# Redesigning a minibinder against a MoaD family protein

The target was a MoaD family protein from a Candidatus Bathyarchaeota archaeon.

Target sequence: MIRIDVNYFSNVRALTGESGSTLELPERSSVRDLLIIVAARYGDELREYLFTDEGGLHSHVVVILNGRGVGVLEGLDTALDDGDRVAILPSIGGG

Starting binder: QSRREEKIIEYLMALIFEMYQGRGELSAEELRSFIDLLSEYNDKYGSEEAKEMIKFFKDQLEALQ

Co-folded model of the target and the binder:
Amino acid sequence: MIRIDVNYFSNVRALTGESGSTLELPERSSVRDLLIIVAARYGDELREYLFTDEGGLHSHVVVILNGRGVGVLEGLDTALDDGDRVAILPSIGGG
Amino acid sequence: QSRREEKIIEYLMALIFEMYQGRGELSAEELRSFIDLLSEYNDKYGSEEAKEMIKFFKDQLEALQ
């Protein structure tokens, strides 16, 4: 098992009701696996906020892994390691 | 009410979102500047979200040094 610290900001924080959580995942888990677990933990509204109907990440969401946006890595296929820190940042929705 | 706080934090989140989306990472100087802005905001308004953002980005800055 690997341990991942996740922080939730802005609209993501509002949808989870939490500032962050620590999750345990199998070794060789990906960012996609992490986001699926987060969505399952907090419900369908968050799932629909994060994922397109096609199963990809919405363009209004940025995932930061250890200070780097996963878009410059392997995207959702980026591998996670024990002790990794993840932040989920959304574009600010309308008001 | 926290309407002014909501507008300021929304602006800061939009700024950092665009930086990460466009460039994928921030330099130490950019992280320092963003942390300073958050700290000034938090000193004025006492935002728990700003405190958590400050901690998160301070940890990233320390990892670069």

Every structure and outcome here came from computation, with predictions rather than assays deciding each verdict.

## Trial 1

The binder took three edits: phenylalanine 17 to valine, arginine 23 to isoleucine and glutamate 52 to glutamine. Predicted affinity stood below that of the current lead, the starting design.

In helix 1, Phe17 had covered the target's His60, Val61, Val62, Leu89, Pro90 and Ser91, while Arg23 only grazed target Val72. In helix 3, Glu52 had formed a salt bridge with target Arg13 and a hydrogen bond with target Ser19. The variant could not be placed reliably, so losing the ring and losing the charge were both possible causes.

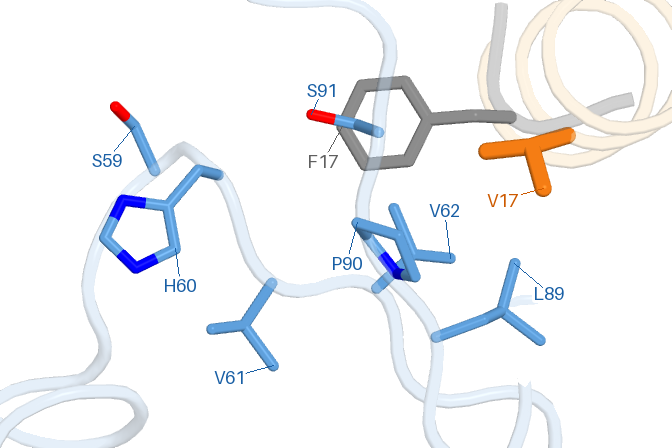
Phenylalanine 17 (gray) to valine (orange), with target residues including Val62, Leu89 and Pro90 in blue. These views use one predicted model apiece and draw its polar contacts as dashes; only those that persist from model to model count as bonds in the text.

## Trial 2

Changing glutamate 10 to lysine, tyrosine 20 to histidine and glutamate 52 to tyrosine was likely a major setback for binding.

In helix 1, Glu10 had rested against target Ile92 and Tyr20 against target Ile64. Histidine offers less hydrophobic surface than tyrosine, and a tyrosine at 52 cannot form a salt bridge with target Arg13. No dependable pose emerged to separate these effects.

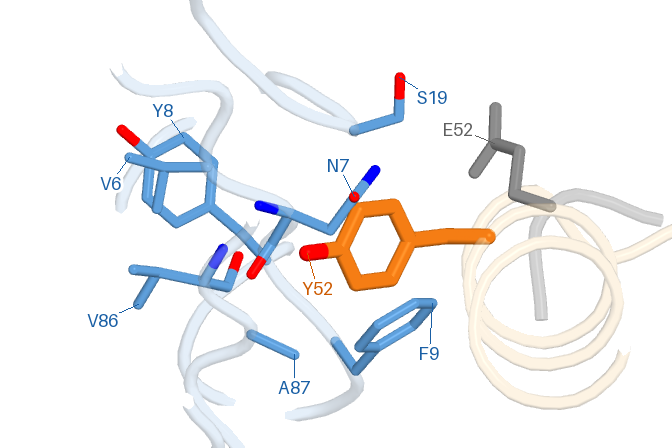
Glutamate 52 to tyrosine, laid onto the earlier design's pose near target Asn7, Phe9 and Ser19.

## Trial 3

On its own, phenylalanine 56 to methionine was expected to weaken the complex severely.

From helix 3, Phe56 had lain against the target's strand residues Asn7, Phe9 and Ala87. The variant's placement was uncertain. Since methionine is also hydrophobic, the result suggested that this surface needed the flat, rigid shape of the ring as well as its nonpolar character.

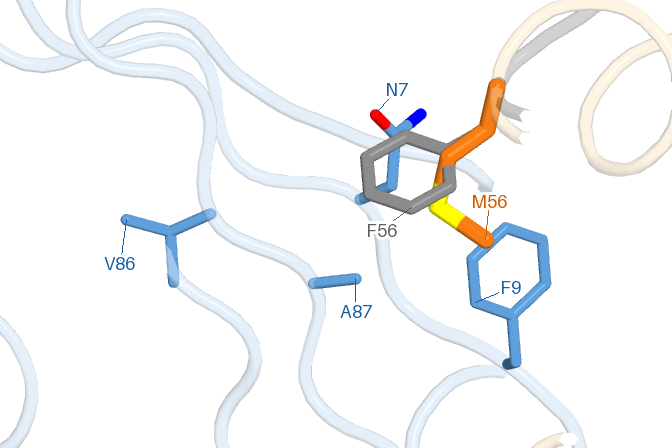
Phenylalanine 56 to methionine, laid onto the earlier design's pose beside target Asn7, Phe9 and Ala87.

## Trial 4

With glutamate 10 to alanine, phenylalanine 17 to methionine and glutamate 52 to valine, predicted engagement of the target waned.

Alanine shortened the side chain that had reached target Ile92, methionine replaced a broadly packed ring with a flexible chain, and valine removed the charge facing target Arg13. Without a trustworthy pose, none could be singled out.

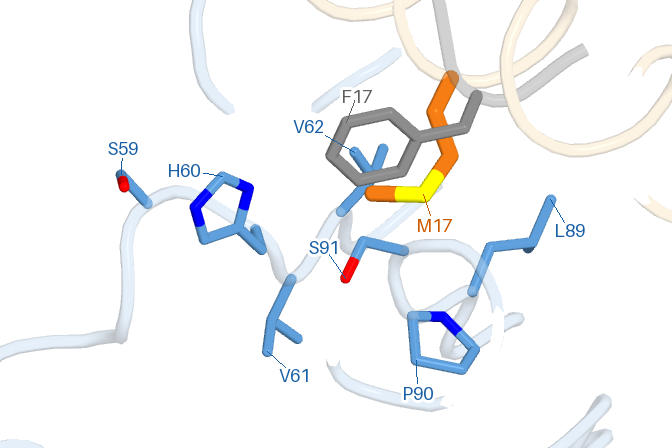
Phenylalanine 17 to methionine near target Val62, Leu89 and Pro90.

## Trial 5

Swapped into the current lead, glutamate 10 to aspartate, glutamate 18 to lysine and glutamate 52 to aspartate boosted predicted binding. All three were carried forward.

Asp10 still touched target Ile92, and position 18 in helix 1 made no lasting contact before or after. Asp52 kept the salt bridge with target Arg13, gave up target Ser19 and settled against target Phe9. Elsewhere, binder Ile16 met target Leu89, while binder Phe56 left target Phe9. A shorter acid may have held the arginine with less flexibility, but the gain belonged to the set.

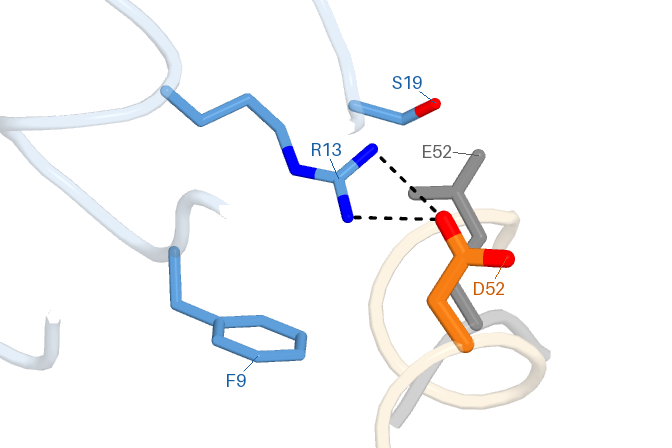
Glutamate 52 to aspartate with target Phe9, Arg13 and Ser19.

## Trial 6

Predicted affinity after aspartate 10 to proline, arginine 23 to serine and glutamate 49 to aspartate fell below that of the current lead.

Pro10 stayed against target Ile92, and Ser23 remained marginal. In helix 3, Asp49 kept the hydrogen bond to target Ser10's backbone and formed a salt bridge with target Arg13, but lost Glu49's packing on target Phe9 and Arg13. Binder Ile16 and Phe17 lost target Leu89, and Phe17 also lost target Pro90, though binder Met13, Glu48 and Phe56 gained contacts. Proline may have distorted helix 1, but it was not tested alone.

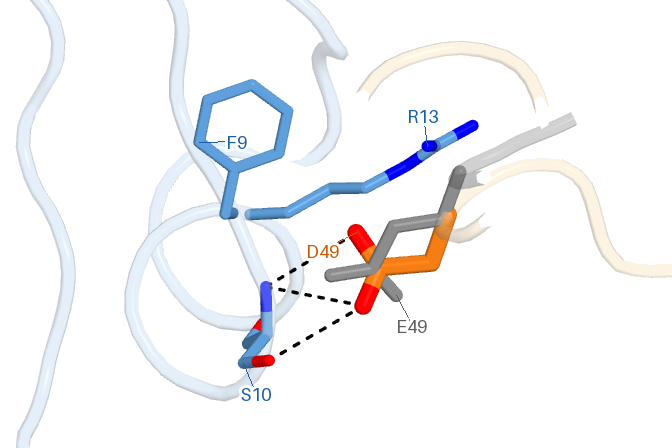
Glutamate 49 to aspartate with target Phe9, Ser10 and Arg13.

## Trial 7

Aspartate 10 to glutamate, phenylalanine 17 to leucine and leucine 26 to valine together were likely a large step backward for binding.

The first edit restored the starting residue beside target Ile92, and Leu26, in a loop, had only brushed target Gly67. Phe17 had by far the most contact at stake, making it the natural suspect, although the prediction gave no reliable arrangement to inspect.

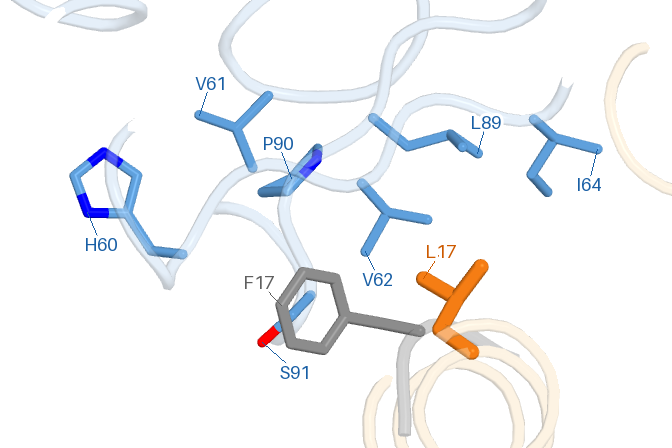
Phenylalanine 17 to leucine near target Val62, Ile64 and Leu89.

## Trial 8

Made alone, phenylalanine 17 to leucine was expected to weaken the complex greatly.

The binder again had no convincing placement, so this edit was sufficient to account for the previous loss. In this setting, branched leucine apparently could not reproduce the ring's fit across target His60 to Val62 and Leu89 to Ser91.

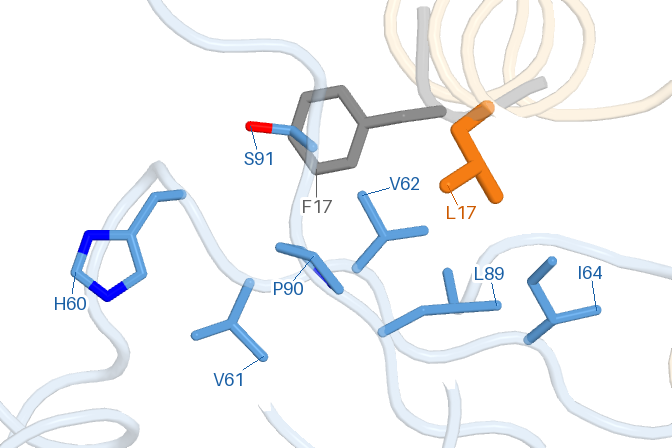
Phenylalanine 17 to leucine with target His60, Val62, Leu89 and Pro90.

## Trial 9

Modelled engagement of the target by the methionine 13 to proline variant dropped steeply.

Binder Met13 had leaned on target Ile92 from the middle of helix 1, and its replacement left the pose unresolved. Proline lacks the backbone NH that a helix needs for hydrogen bonding, so it probably disturbed the helix as well as removing that contact.

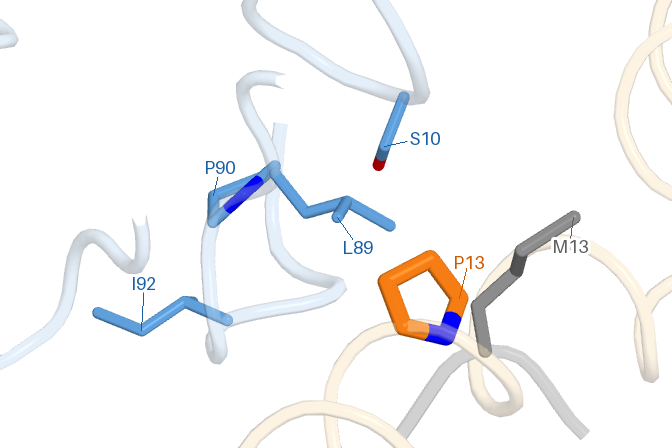
Methionine 13 to proline near target Ser10, Leu89 and Ile92.

## Trial 10

Introduced into the current lead, glutamine 60 to isoleucine greatly boosted predicted binding and was kept.

Near the end of helix 3, Gln60 had touched only target Gly67, whereas Ile60 packed against both Asn66 and Gly67 of that loop. Binder Tyr20 also gained packing on target Gly67 and Arg68, plus a hydrogen bond to the Gly67 backbone. Glycine leaves a loop's backbone accessible, and a compact hydrophobic side chain plausibly fitted it better than a flexible amide, helping Tyr20 settle too.

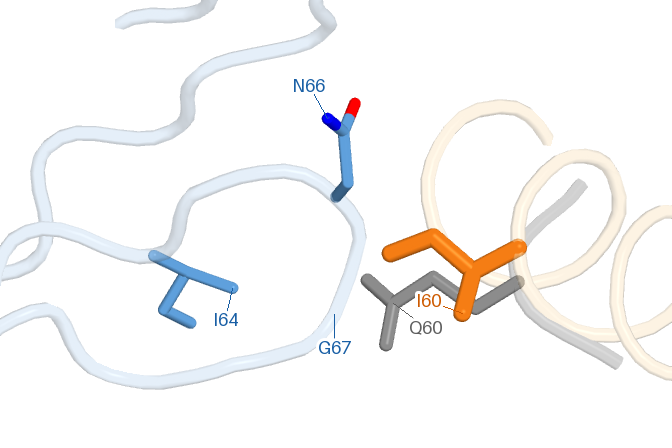
Glutamine 60 to isoleucine with target Ile64, Asn66 and Gly67.

## Trial 11

After glutamine 21 to alanine, glutamate 49 to aspartate and phenylalanine 56 to tryptophan, predicted affinity stood far below that of the current lead.

Alanine could not make the hydrogen bond from Gln21, in helix 1, to target Ser59's backbone, and aspartate shortened the reach toward target Phe9 and Arg13. Tryptophan may have been too bulky where Phe56 now met target Ile64, Arg85, Val86 and Ala87. With the pose in doubt, these remained conjectures.

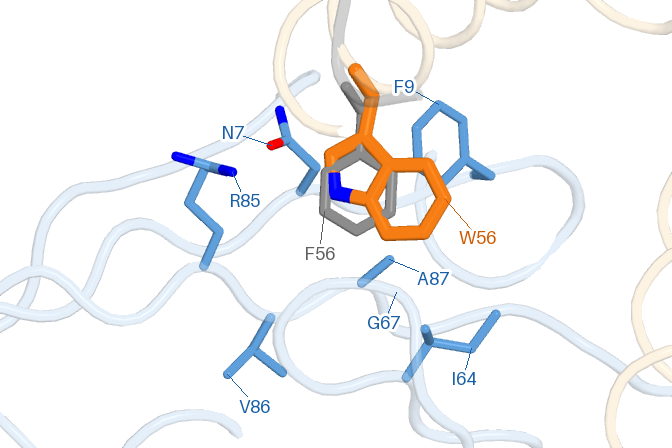
Phenylalanine 56 to tryptophan near target Ile64, Arg85, Val86 and Ala87.

## Trial 12

The single edit aspartate 52 to asparagine was likely a serious setback for binding.

Asp52's salt bridge with target Arg13 disappeared, and Asn52 only skimmed target Phe9, Arg13 and Ser19. Binder Glu49 also stopped packing on that arginine. Asparagine is nearly the same size as aspartate but neutral, so this was good evidence that the negative charge mattered.

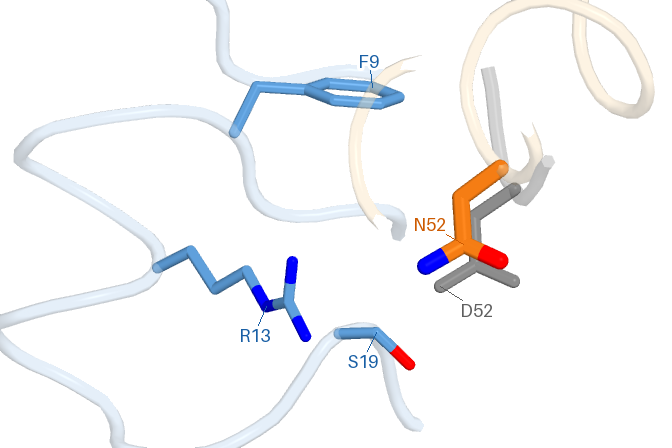
Aspartate 52 to asparagine with target Phe9, Arg13 and Ser19.

## Trial 13

Alanine 14 to serine, phenylalanine 17 to alanine and glycine 22 to lysine, all in helix 1, were expected to strengthen the complex. They entered the current lead together.

Ala14 had hardly reached target Ile92, but Ser14 packed against it and formed a backbone-to-backbone hydrogen bond. Ala17 retained target Val62, Leu89 and Ser91, losing the ring's other contacts. Binder Gln21 added packing on target Val62 and a hydrogen bond to target Ser91, and binder Met13 reached target Phe9. Meanwhile, binder Asp10 left target Ile92, and Tyr20 lost its hydrogen bond to target Gly67.

Valine, methionine and leucine at 17 had all appeared in poorer designs. Perhaps alanine was small enough to let the helix sit closer, whereas those residues neither filled the ring's space nor cleared it. Lys22 made no stable contact but favors a helix more than glycine does. The three contributions were not separated.

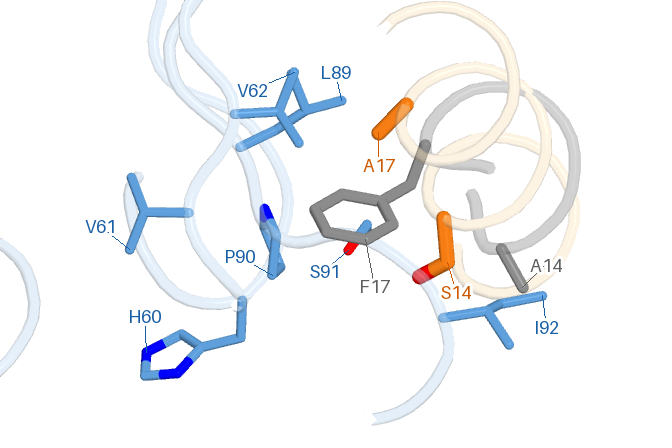
Phenylalanine 17 to alanine and alanine 14 to serine, with target Val62, Leu89, Ser91 and Ile92.

## Trial 14

With alanine 17 to serine, computed engagement of the target waned.

Ser17 gained a hydrogen bond to target Pro90's backbone and kept touching target Ser91, but lost target Val62 and Leu89. Binder Met13 picked up target Leu89, while Glu49 lost a salt bridge it had been making with target Arg13. The new hydrogen bond apparently did not repay placing a hydroxyl beside a hydrophobic patch.

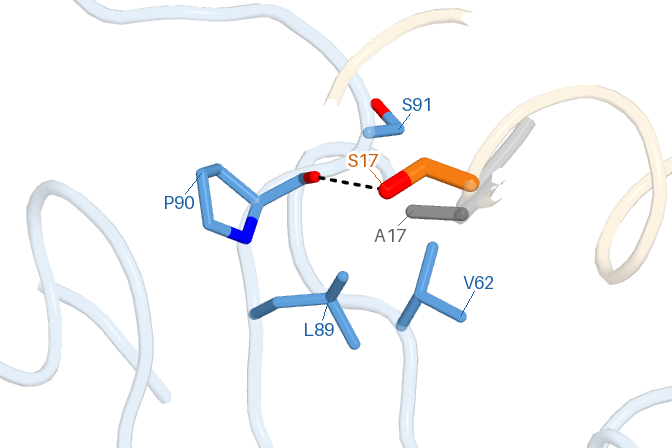
Alanine 17 to serine with target Val62, Leu89, Pro90 and Ser91.

## Trial 15

Placed in the current lead, methionine 13 to phenylalanine, glutamate 48 to aspartate and glutamate 49 to aspartate impaired predicted binding.

Binder Phe13 touched target Phe9 as methionine had, and Asp48, in helix 3, gained only a glancing contact with target Arg13. Asp49 held that arginine but lost target Phe9 and the hydrogen bond to target Ser10's backbone. Binder Asp10 and Ser14 gained contacts, while binder Phe57 left target Ile64. Glutamate's extra length may have let position 49 serve several partners, though aspartate was never tested there alone.

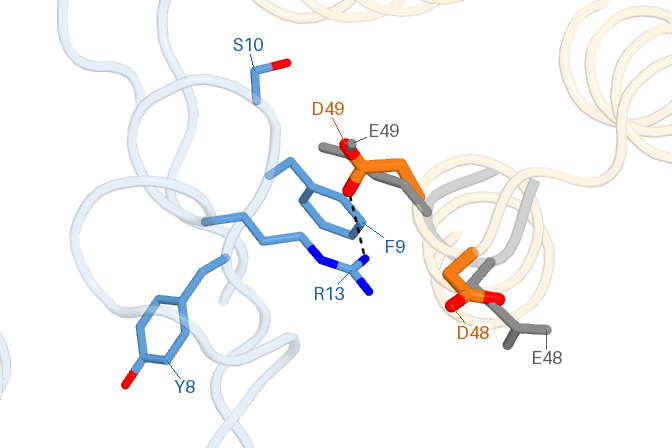
Glutamates 48 and 49 to aspartate, with target Phe9, Ser10 and Arg13.

## Trial 16

Predicted affinity after glutamate 49 to tryptophan, phenylalanine 56 to tyrosine and aspartate 59 to isoleucine lay far below that of the current lead.

These helix 3 edits removed the acids that had paired with target Arg13 and Arg85. They also added a hydroxyl to the ring packed among target Asn7, Ile64 and Arg85 to Ala87. No credible pose remained to show which change cost most.

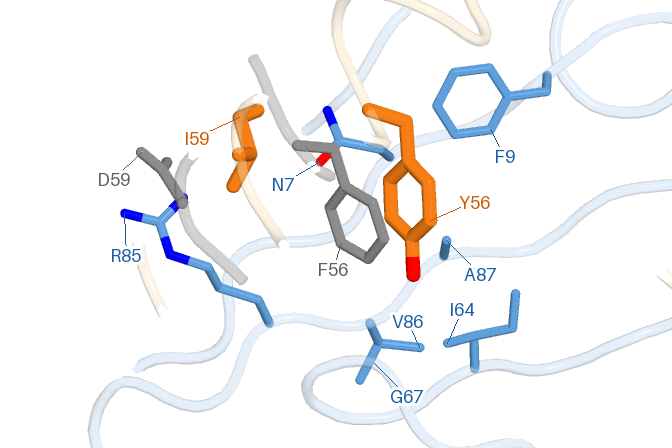
Phenylalanine 56 to tyrosine and aspartate 59 to isoleucine, near target Asn7, Ile64, Arg85 and Ala87.

## Trial 17

Aspartate 10 to histidine, alanine 17 to methionine and aspartate 52 to asparagine were likely a heavy loss for binding.

His10 reached target Ile92, and Met17 kept target Val62 and Leu89 but lost target Ser91. Binder Tyr20 traded packing on target Arg68 for a hydrogen bond to target Gly67, and Gln21 lost its bond to target Ser59. Asn52 again gave up the salt bridge with target Arg13, which Glu49 also stopped packing against. Given trial 12, the missing charge probably contributed, and methionine may have pushed helix 1 outward.

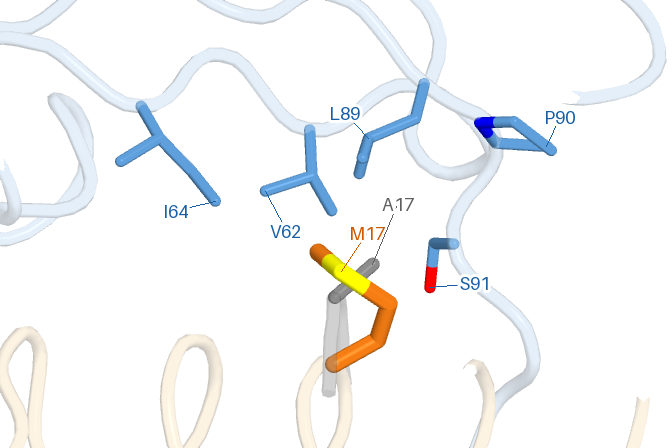
Alanine 17 to methionine with target Val62, Leu89 and Ser91.

## The best design

The design from trial 13 was best overall, with a confidently modelled interface and predicted binding far stronger than at the start. It carried Asp10, Lys18 and Asp52 from trial 5, Ile60 from trial 10, and Ser14, Ala17 and Lys22 from trial 13.

Final binder: QSRREEKIIDYLMSLIAKMYQKRGELSAEELRSFIDLLSEYNDKYGSEEAKDMIKFFKDILEALQ

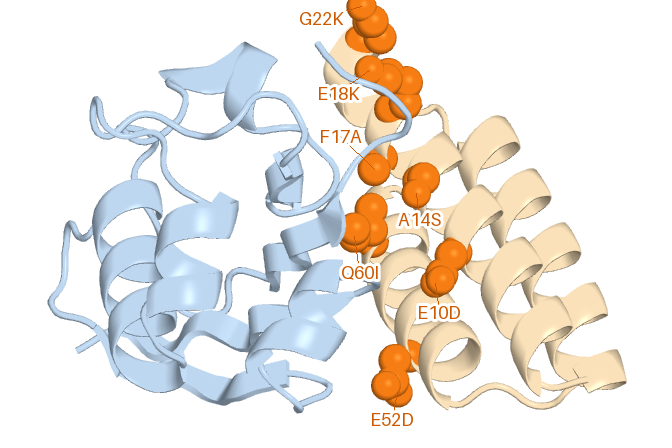
The final complex, with the target pale blue, the binder pale orange and side chains that differ from the start as orange spheres.

## What this target wants

Along binder helix 3, the predictions favored acids facing the target's arginines: Glu49 and Asp52 at Arg13, and Asp59 at Arg85. The evidence for charge was clearest at 52. They also favored Phe56 on the target's strands and hydrophobic Ile60 against its Asn66 and Gly67.

Along helix 1, they favored small, nonpolar Ala17 against target Val62 and Leu89, in combination with Ser14 at target Ile92 and outward-facing Lys22. Binder Met13 covered target Phe9, Tyr20 covered target Ile64, Gly67 and Arg68, and Gln21 hydrogen-bonded to target Ser59 and Ser91. In the following loop, binder Gly24 and Glu25 held target Gly69 and Arg68, though neither was varied.

The predictions argued against proline within helix 1, a neutral residue at 52, serine or a mid-sized aliphatic side chain at 17, and methionine at 56. Larger rings at 56 and aspartate at 49 also looked unfavorable, but were tried only alongside other edits.